# Nanobody replacements at the surface of a bacterial DUF3368 protein

The target is a bacterial DUF3368 domain-containing protein, possibly one domain of it: MIIVCDSGPLIHLAQVNQFHLLKTFFSQLIIHQIVYEEVVSEGKNRAGEKELKEALDDGWIKIEKFLESSLLKATTKEGLSGKDSLVVALALEKKAGLFLSDDFKVRDVAANRRLSIIGTIGILTNAKLNGLIPNLKNLLDKLIEQGFHVDPQGVVYKDALKKVGEF

The starting binder is a nanobody: DVQLVESGGGLVQPGGSLRLSCAASESLDKDATMAWYRQGPGEQRELVAVINAGGITFYADSVKGRFTISRDNAKNMVYLLMSNLRPEDTAVYYCNRIGVNPWGQGTQVTVSS

Here is the predicted structure of the unmutated complex.
């Protein structure tokens, strides 16, 4: 099974000191080179840089390049930016069994292509259900303070807390 | 080069239960993370459940509370217990180690009245 990860979950899990959950649940991930450039090269001194470098050195995250341009043209026509088009096209090329992404537009395009998708909230929810984190609400609120796009009065936030018995 | 053979599929009525089995040809690595997937008609393969070597589980939202993944390393087996089955659970179910291609043959589950 191939799992492709966008930059969002890498950054967001690092922001709440939970990057290790990616290895715990999935053991191996693939990222596009452009995701590495975003998190490491463009993300100097930001959350995820150190964690991603360590994961690459340990070999549980691997970098891949996209080889087929026809999928890239299709995802670009669906309104994604150049970076986002590359990441979704890689997931389609690899026939990924799971695509990890937090960006609404990226997730929407990937879902229309019938990719199986999970985001940071889903990962943290499963972590709580396994007893790996003591409190989901605290981590979600910390992410919101750092700019994570979820409404604390909205259905997504409330449903996540309800699933783990915190709302 | 571990070979994985899925079995236990069949035709079942809505609300019914099935237990899928995944037999490994060699001893499962104590560090191996195993997963069940499914592919419905005209759909991409979707993750159903994951179990790591330590017994930590991950479930897709669509099956949470209805499906249970488990492993028996002494028998080189991974199981998927499916309960309260729905027509949308109709798919070919695949067992695999995370990070490995290609896929096995799978086992067909059909939920139909």

Numbering is sequential along each chain, with no antibody scheme. Structures are computed, and every judgement of binding rests on a prediction, not a measurement.

The site spans the target's N-terminal strand (Met1 to Ile3), helical residues including Thr24 to Phe26, Asn126 and Asn130, and nearby loops. The nanobody's CDR2 lies against the helices, CDR3 hydrogen-bonds through its backbone to target Met1, and the framework reaches target Leu98 and Arg114. All replacements are in the binder. Each mutant is compared with the parent, the best design so far.

## 1. p.Ile56Asn and p.Phe58Asn

In CDR2, Ile56 touches target Thr24, Phe25, Asn130 and Leu132, while Phe58 touches target Phe25, Phe26, Ile118 and Asn126. The mutant ranks far lower and has no reliable placement. Small polar amides probably cannot cover this largely hydrophobic patch.

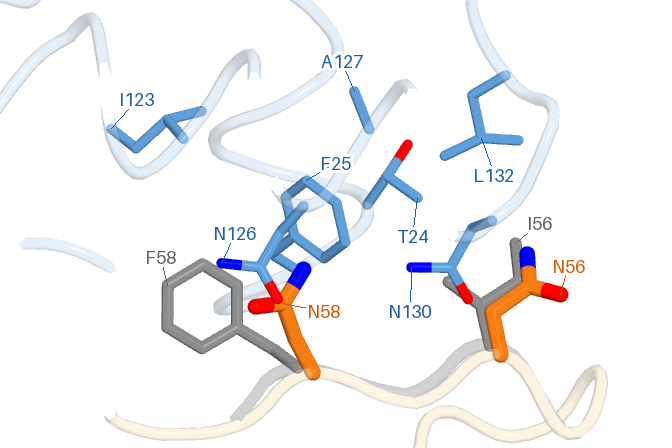
p.Ile56Asn and p.Phe58Asn, overlaid on the parent's pose near target Phe25, Asn126 and Leu132, with old side chains gray, new ones orange and target residues blue. Here and below, any dashes link polar atoms that lie close in one sampled model; a bond that most other predictions lack is treated as absent in the text.

## 2. p.Ile56Thr and p.Phe58Met

The same residues, both against target Phe25, become threonine and methionine. This pair also ranks far lower, with an uncertain pose. Methionine is hydrophobic but lacks a flat ring, and threonine is shorter and more polar than isoleucine; either could loosen the fit.

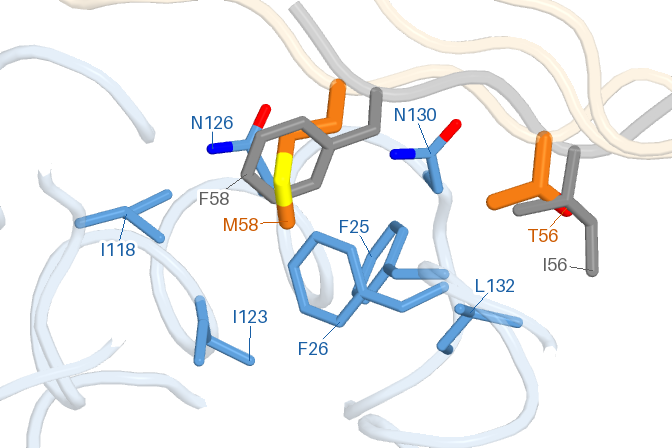
p.Ile56Thr and p.Phe58Met beside target Phe25, Phe26 and Leu132.

## 3. p.Phe58His and p.Ile98Asp

Phe58 and CDR3's Ile98 both touch target Phe26, and Ile98 also meets target Met1 and Ile3. The ranking is far lower, and no dependable complex emerges. A polar ring and a carboxylate are presumably costly to bury among nonpolar side chains.

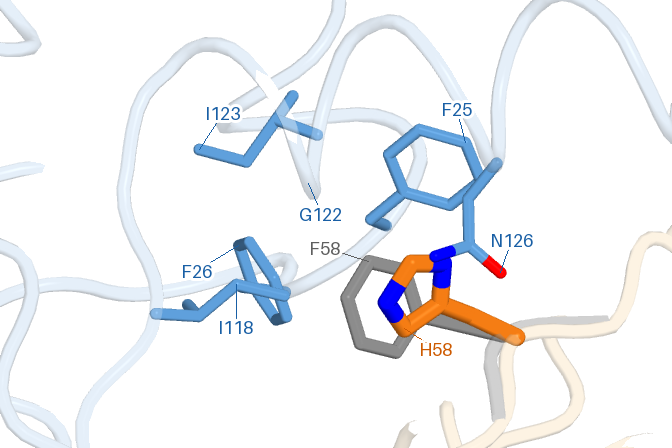
p.Phe58His, overlaid on the parent's pose near target Phe25, Phe26 and Ile118.

## 4. p.Tyr59Arg and p.Ile98Thr

CDR2's Tyr59 hydrogen-bonds through its backbone to target Asn126, and Ile98 rests on target Met1, Ile3 and Phe26. With both replaced, the design ranks far lower. Arg59 keeps the bond, but Thr98 only grazes target Ser27, and binder Val100 loses its backbone bond to Met1. Lost hydrophobic packing at 98 is the likelier cause.

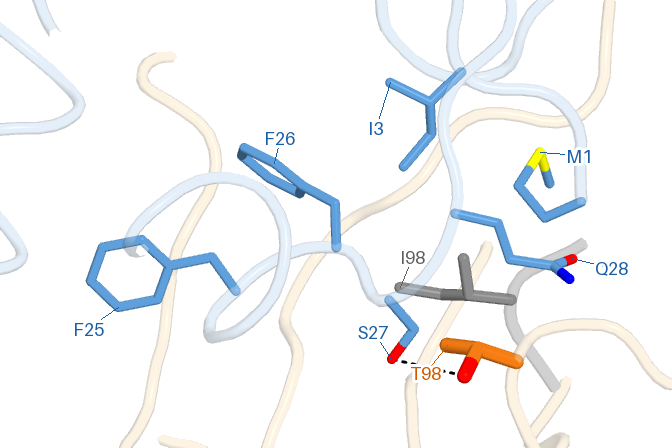
p.Ile98Thr near target Met1, Ile3, Phe26 and Ser27.

## 5. p.Thr57Leu and p.Phe58Trp

The backbone of CDR2's Thr57 bonds to target Asn130, next to where Phe58 meets the target's phenylalanines. The mutant ranks far lower and cannot be placed with confidence. Tryptophan may be too bulky here, although Leu57 could also contribute.

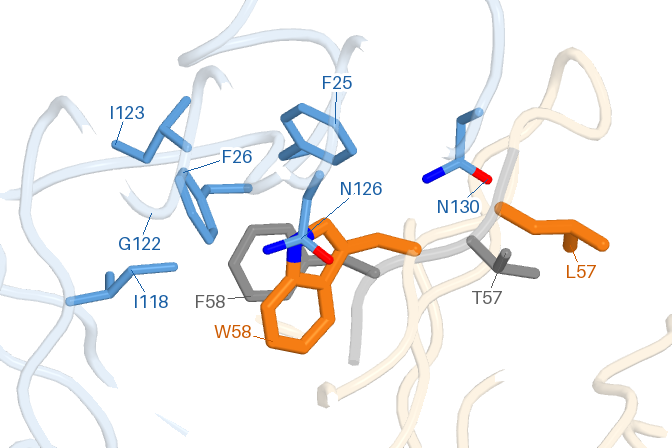
p.Thr57Leu and p.Phe58Trp near target Phe25, Phe26 and Asn130.

## 6. p.Val50Ile and p.Asn96Asp

Val50 in CDR2 makes only marginal contact with target Phe25, as does Asn96 in CDR3 with target Met1. This mutant ranks higher and becomes the parent. Ile50 now reaches target Phe26, and Asp96 hydrogen-bonds to the Met1 backbone. One extra carbon may fill a hydrophobic gap, but the two contributions cannot be separated.

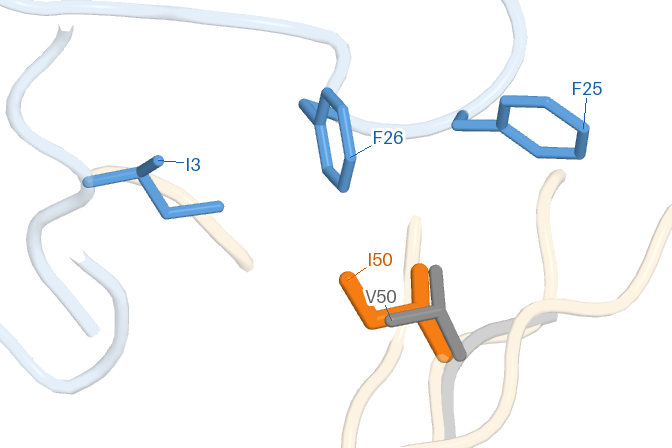
p.Val50Ile beside target Ile3, Phe25 and Phe26.

## 7. p.Phe58Asn and p.Asn101Asp

Phe58 covers target Phe25, Phe26 and Ile118, whereas CDR3's Asn101 just brushes target Met1. The result ranks far lower, without a trustworthy pose. As in mutant 1, loss of the phenyl ring is a plausible explanation.

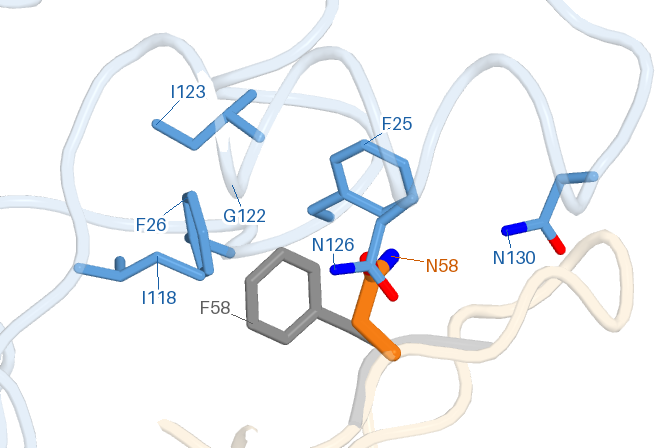
p.Phe58Asn, overlaid on the parent's pose near target Phe25, Phe26 and Ile118.

## 8. p.Ile56Asp and p.Tyr59Gln

Ile56 lies against target Phe25 and Leu132, and Tyr59's backbone bonds to target Asn126. The pair ranks far lower, and its placement is unresolved. Glutamine could supply the same backbone bond, so suspicion falls on the charge at 56.

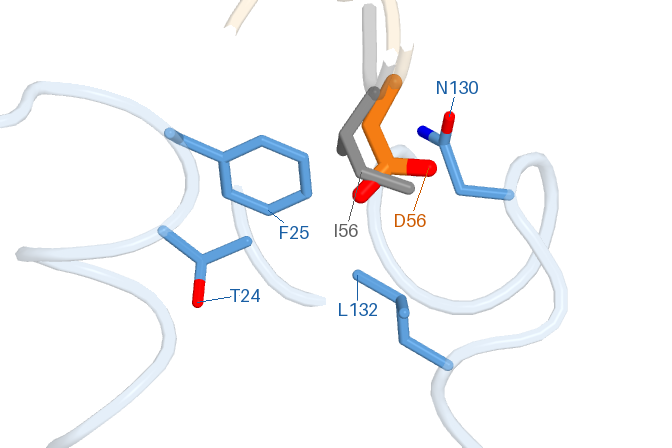
p.Ile56Asp, overlaid on the parent's pose near target Thr24, Phe25 and Leu132.

## 9. p.Asp96Leu and p.Asn101Asp

Asp96 bonds to the backbone of target Met1, which Asn101 scarcely touches. The mutant ranks higher, and both replacements are carried forward. Leu96 trades the hydrogen bond for packing against Met1, while Asp101 grazes target Ile2. Binder Tyr37 and Phe58 gain contact with target Gly97 and Gly122, respectively, and binder Lys64 no longer crowds the like charge of target Lys163. Nonpolar cover for Met1 may help, though neither replacement is tested alone.

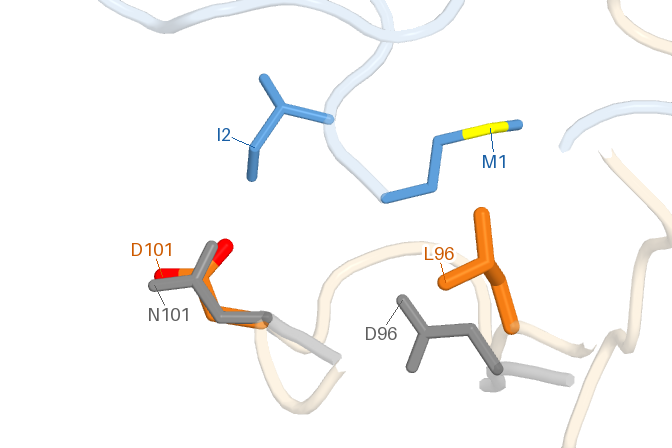
p.Asp96Leu and p.Asn101Asp beside target Met1 and Ile2.

## 10. p.Ile98Tyr and p.Gly99Ile

In this parent's CDR3, Ile98 touches target Met1 and Ile3, and Gly99 pairs with the Met1 backbone. Enlarging both gives a design that ranks far lower. Tyr98 adds contacts with target Phe26 and Ser27, but Ile99 meets Ser27 and loses the backbone pairing, and binder Leu47 leaves target Met1 and Ser116. The added bulk probably shifts the binder.

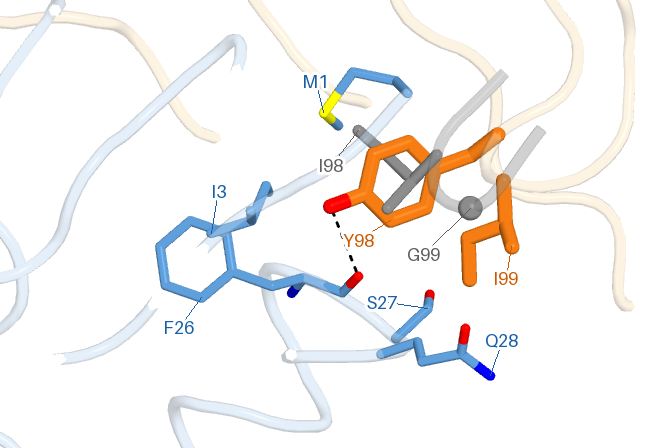
p.Ile98Tyr and p.Gly99Ile near target Met1, Ile3, Phe26 and Ser27.

## 11. p.Phe58His and p.Gly99Ile

Phe58 now also reaches target Gly122 and Ile123, while Gly99 bonds to target Met1. The mutant ranks far lower and docks differently, with His58 against target Gly97 and the Ile99 backbone bonded to target Asn126. Altering both contact regions seems to undo the original arrangement.

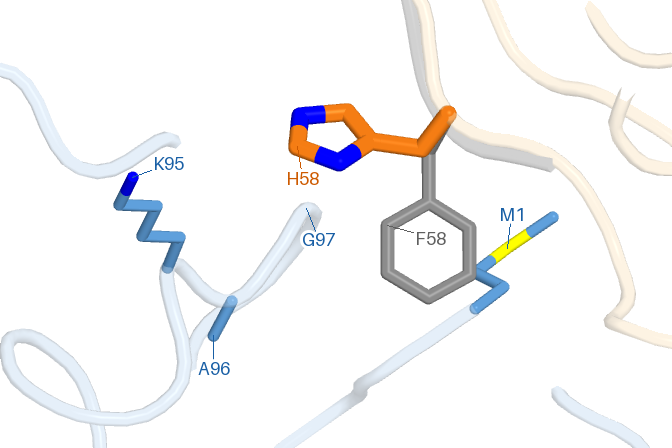
p.Phe58His near target Met1, Lys95 and Gly97, with the parent overlaid on the new pose.

## 12. p.Gly99Ala and p.Asp101Gly

Gly99 pairs with target Met1, and Asp101 lightly touches target Ile2. Ranking falls far below the parent's. Ala99 keeps its bond and meets target Gln28, and Gly101 grazes Met1, but binder Arg97 and Val100 lose their backbone bonds to Met1. A new methyl group or a more flexible backbone could each reshape CDR3.

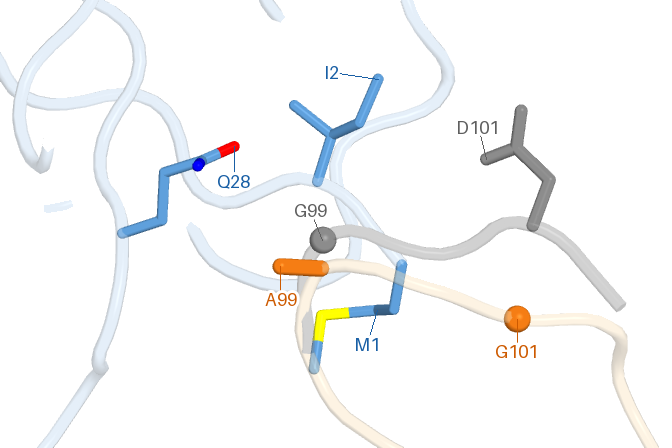
p.Gly99Ala and p.Asp101Gly near target Met1, Ile2 and Gln28.

## 13. p.Ile50Tyr and p.Thr57Ser

Ile50 rests on target Phe26, and Thr57 bonds to target Asn130 through both backbone and side chain. This combination ranks far lower. Ser57 preserves those bonds, while Tyr50 exchanges the packing for a bond to the backbone of target Phe25. Binder Tyr37 also loses target Met1 and Gly97, suggesting that tyrosine is too large at 50.

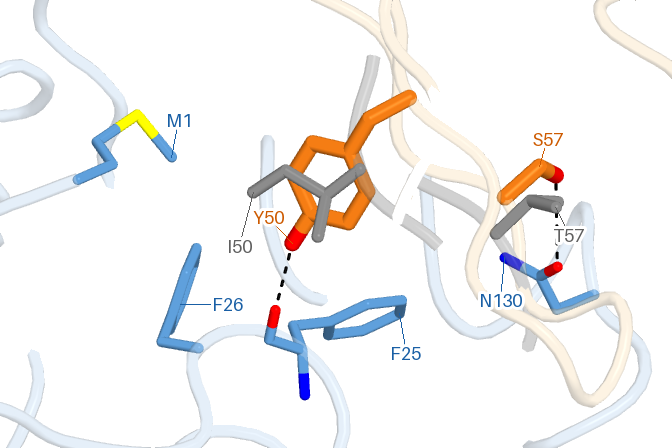
p.Ile50Tyr and p.Thr57Ser near target Phe25, Phe26 and Asn130.

## 14. p.Thr33His and p.Ile56Met

Thr33 in CDR1 hydrogen-bonds to target Ser27, and Ile56 spans target Thr24, Phe25, Asn130 and Leu132. The mutant ranks lower. His33 bonds to the Thr24 backbone and touches target Phe26 and Ser27, but Met56 retains only Asn130 and Leu132. An unbranched chain may fill this spot less well.

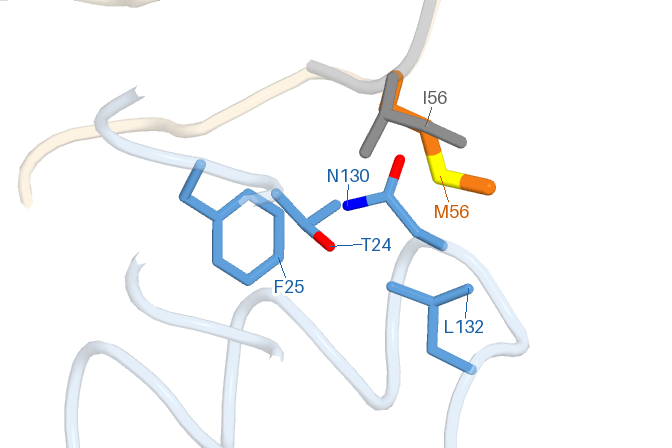
p.Ile56Met near target Thr24, Phe25, Asn130 and Leu132.

## 15. p.Thr33Asp and p.Ile56Met

Thr33, the partner of target Ser27, becomes aspartate, while Ile56, beside target Phe25, again becomes methionine. Here the design ranks far lower. Asp33 keeps the bond and Met56 sits as in mutant 14, but binder Leu47 and Leu96 lose target Met1. Aspartate therefore appears less suitable than histidine alongside Met56, for reasons its own contact does not reveal.

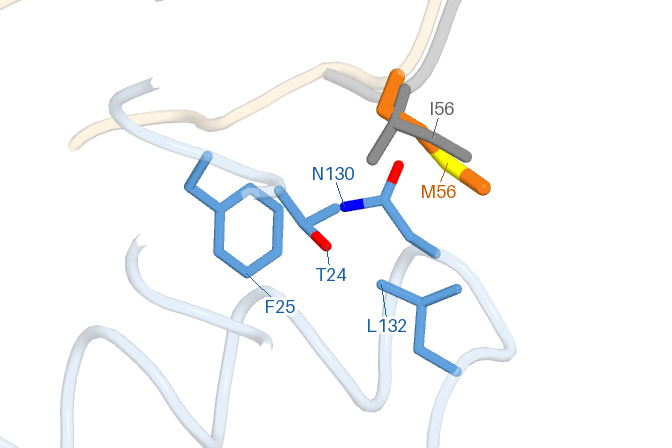
p.Ile56Met beside target Thr24, Phe25, Asn130 and Leu132.

## 16. p.Ile98Val and p.Gly99Arg

Ile98 touches target Met1 and Ile3, and Gly99 bonds to Met1. The replacements leave the design ranking far lower. Val98 reaches only Ile3, and although Arg99 keeps its bond, binder Val100 switches from Met1 to target Gln28. CDR3 probably grips the target's N-terminus less closely.

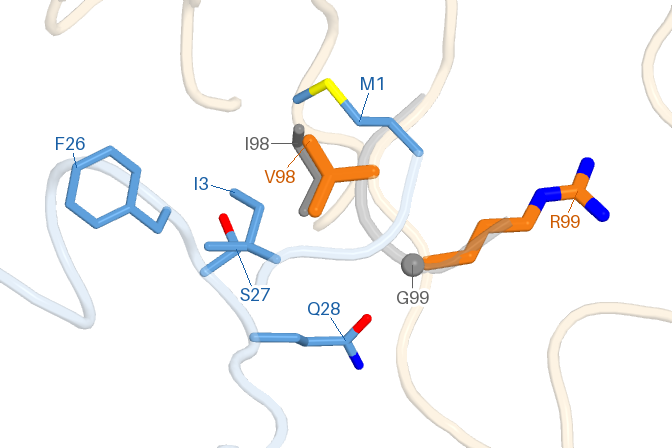
p.Ile98Val and p.Gly99Arg near target Met1, Ile3 and Gln28.

## 17. p.Ile50Val and p.Asp101Gly

Ile50 contacts target Phe26, and Asp101 skims target Ile2. This mutant ranks far lower. Val50 loses Phe26, and binder Leu47 and Arg97 lose target Met1, as they do in mutant 12. That shared pattern suggests Gly101 unsettles CDR3, possibly compounded by the shorter side chain at 50.

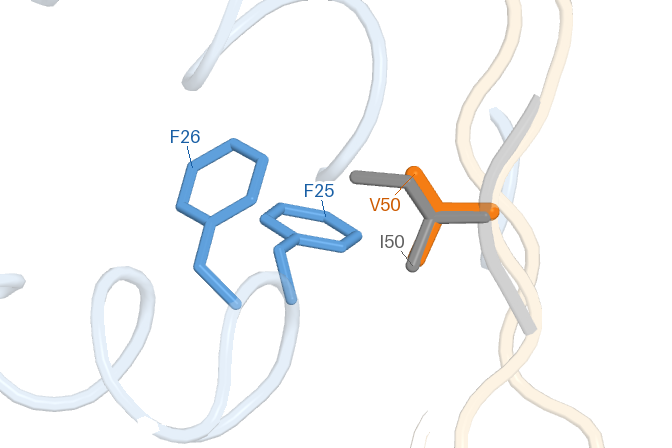
p.Ile50Val beside target Phe25 and Phe26.

## 18. p.Phe58Tyr and p.Tyr59Pro

Phe58 sits among target Phe25, Phe26, Ile118 and Ile123, and Tyr59's backbone bonds to target Asn126. The design ranks far lower and adopts another pose. Tyr58 lies against target Met1 and Lys95 to Gly97, and the Pro59 backbone bonds to Met1. Burying a hydroxyl, or losing the backbone NH to proline, could disfavor the original pose.

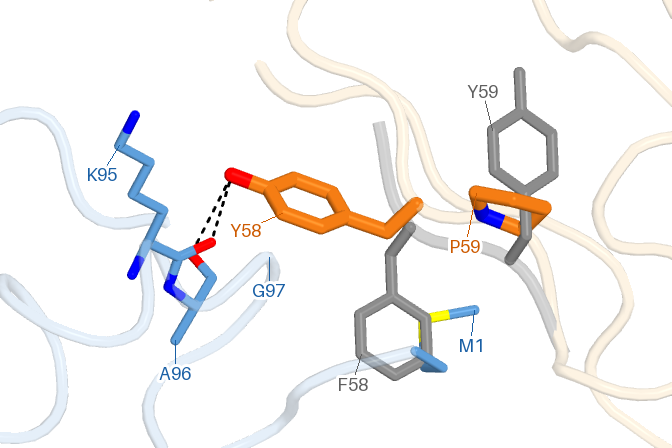
p.Phe58Tyr and p.Tyr59Pro near target Met1, Lys95 and Gly97, with the parent overlaid on the new pose.

## The best design

Mutant 9 is the best overall: DVQLVESGGGLVQPGGSLRLSCAASESLDKDATMAWYRQGPGEQRELVAIINAGGITFYADSVKGRFTISRDNAKNMVYLLMSNLRPEDTAVYYCLRIGVDPWGQGTQVTVSS

It differs from the start by p.Val50Ile, p.Asn96Leu and p.Asn101Asp, ranks far higher, and has a confidently predicted interface.

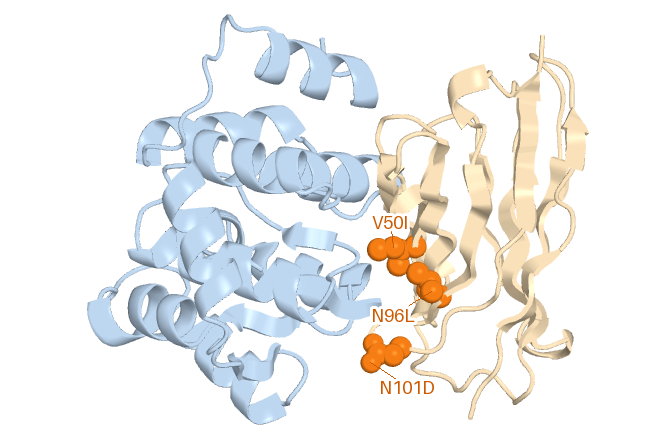
The final complex, with the target pale blue, the binder pale orange and side chains that differ from the start as orange spheres.

## What the target favors

Because replacements come in pairs, preferences at single positions are inferences. The predictions favor closely fitted hydrophobic cover around target Phe25 and Phe26: phenylalanine at binder position 58, with isoleucine at 50 and 56. Every mutant that alters Phe58 loses or changes the pose. Beside this patch, the backbones of binder residues 57 and 59 bond to target Asn130 and Asn126.

At target Met1, the predictions favor nonpolar packing from binder Tyr37, Leu47, Leu96 and Ile98, together with backbone pairing through binder Arg97, Gly99 and Val100. Glycine is preferred at 99, while 101 accommodates aspartate and appears ill suited to glycine.

The predictions disfavor polar or charged side chains at 56, 58 and 98, and added bulk at 50, 58, 98 and 99. New peripheral contacts do not appear to compensate for disturbing either the phenylalanine patch or the hold on Met1.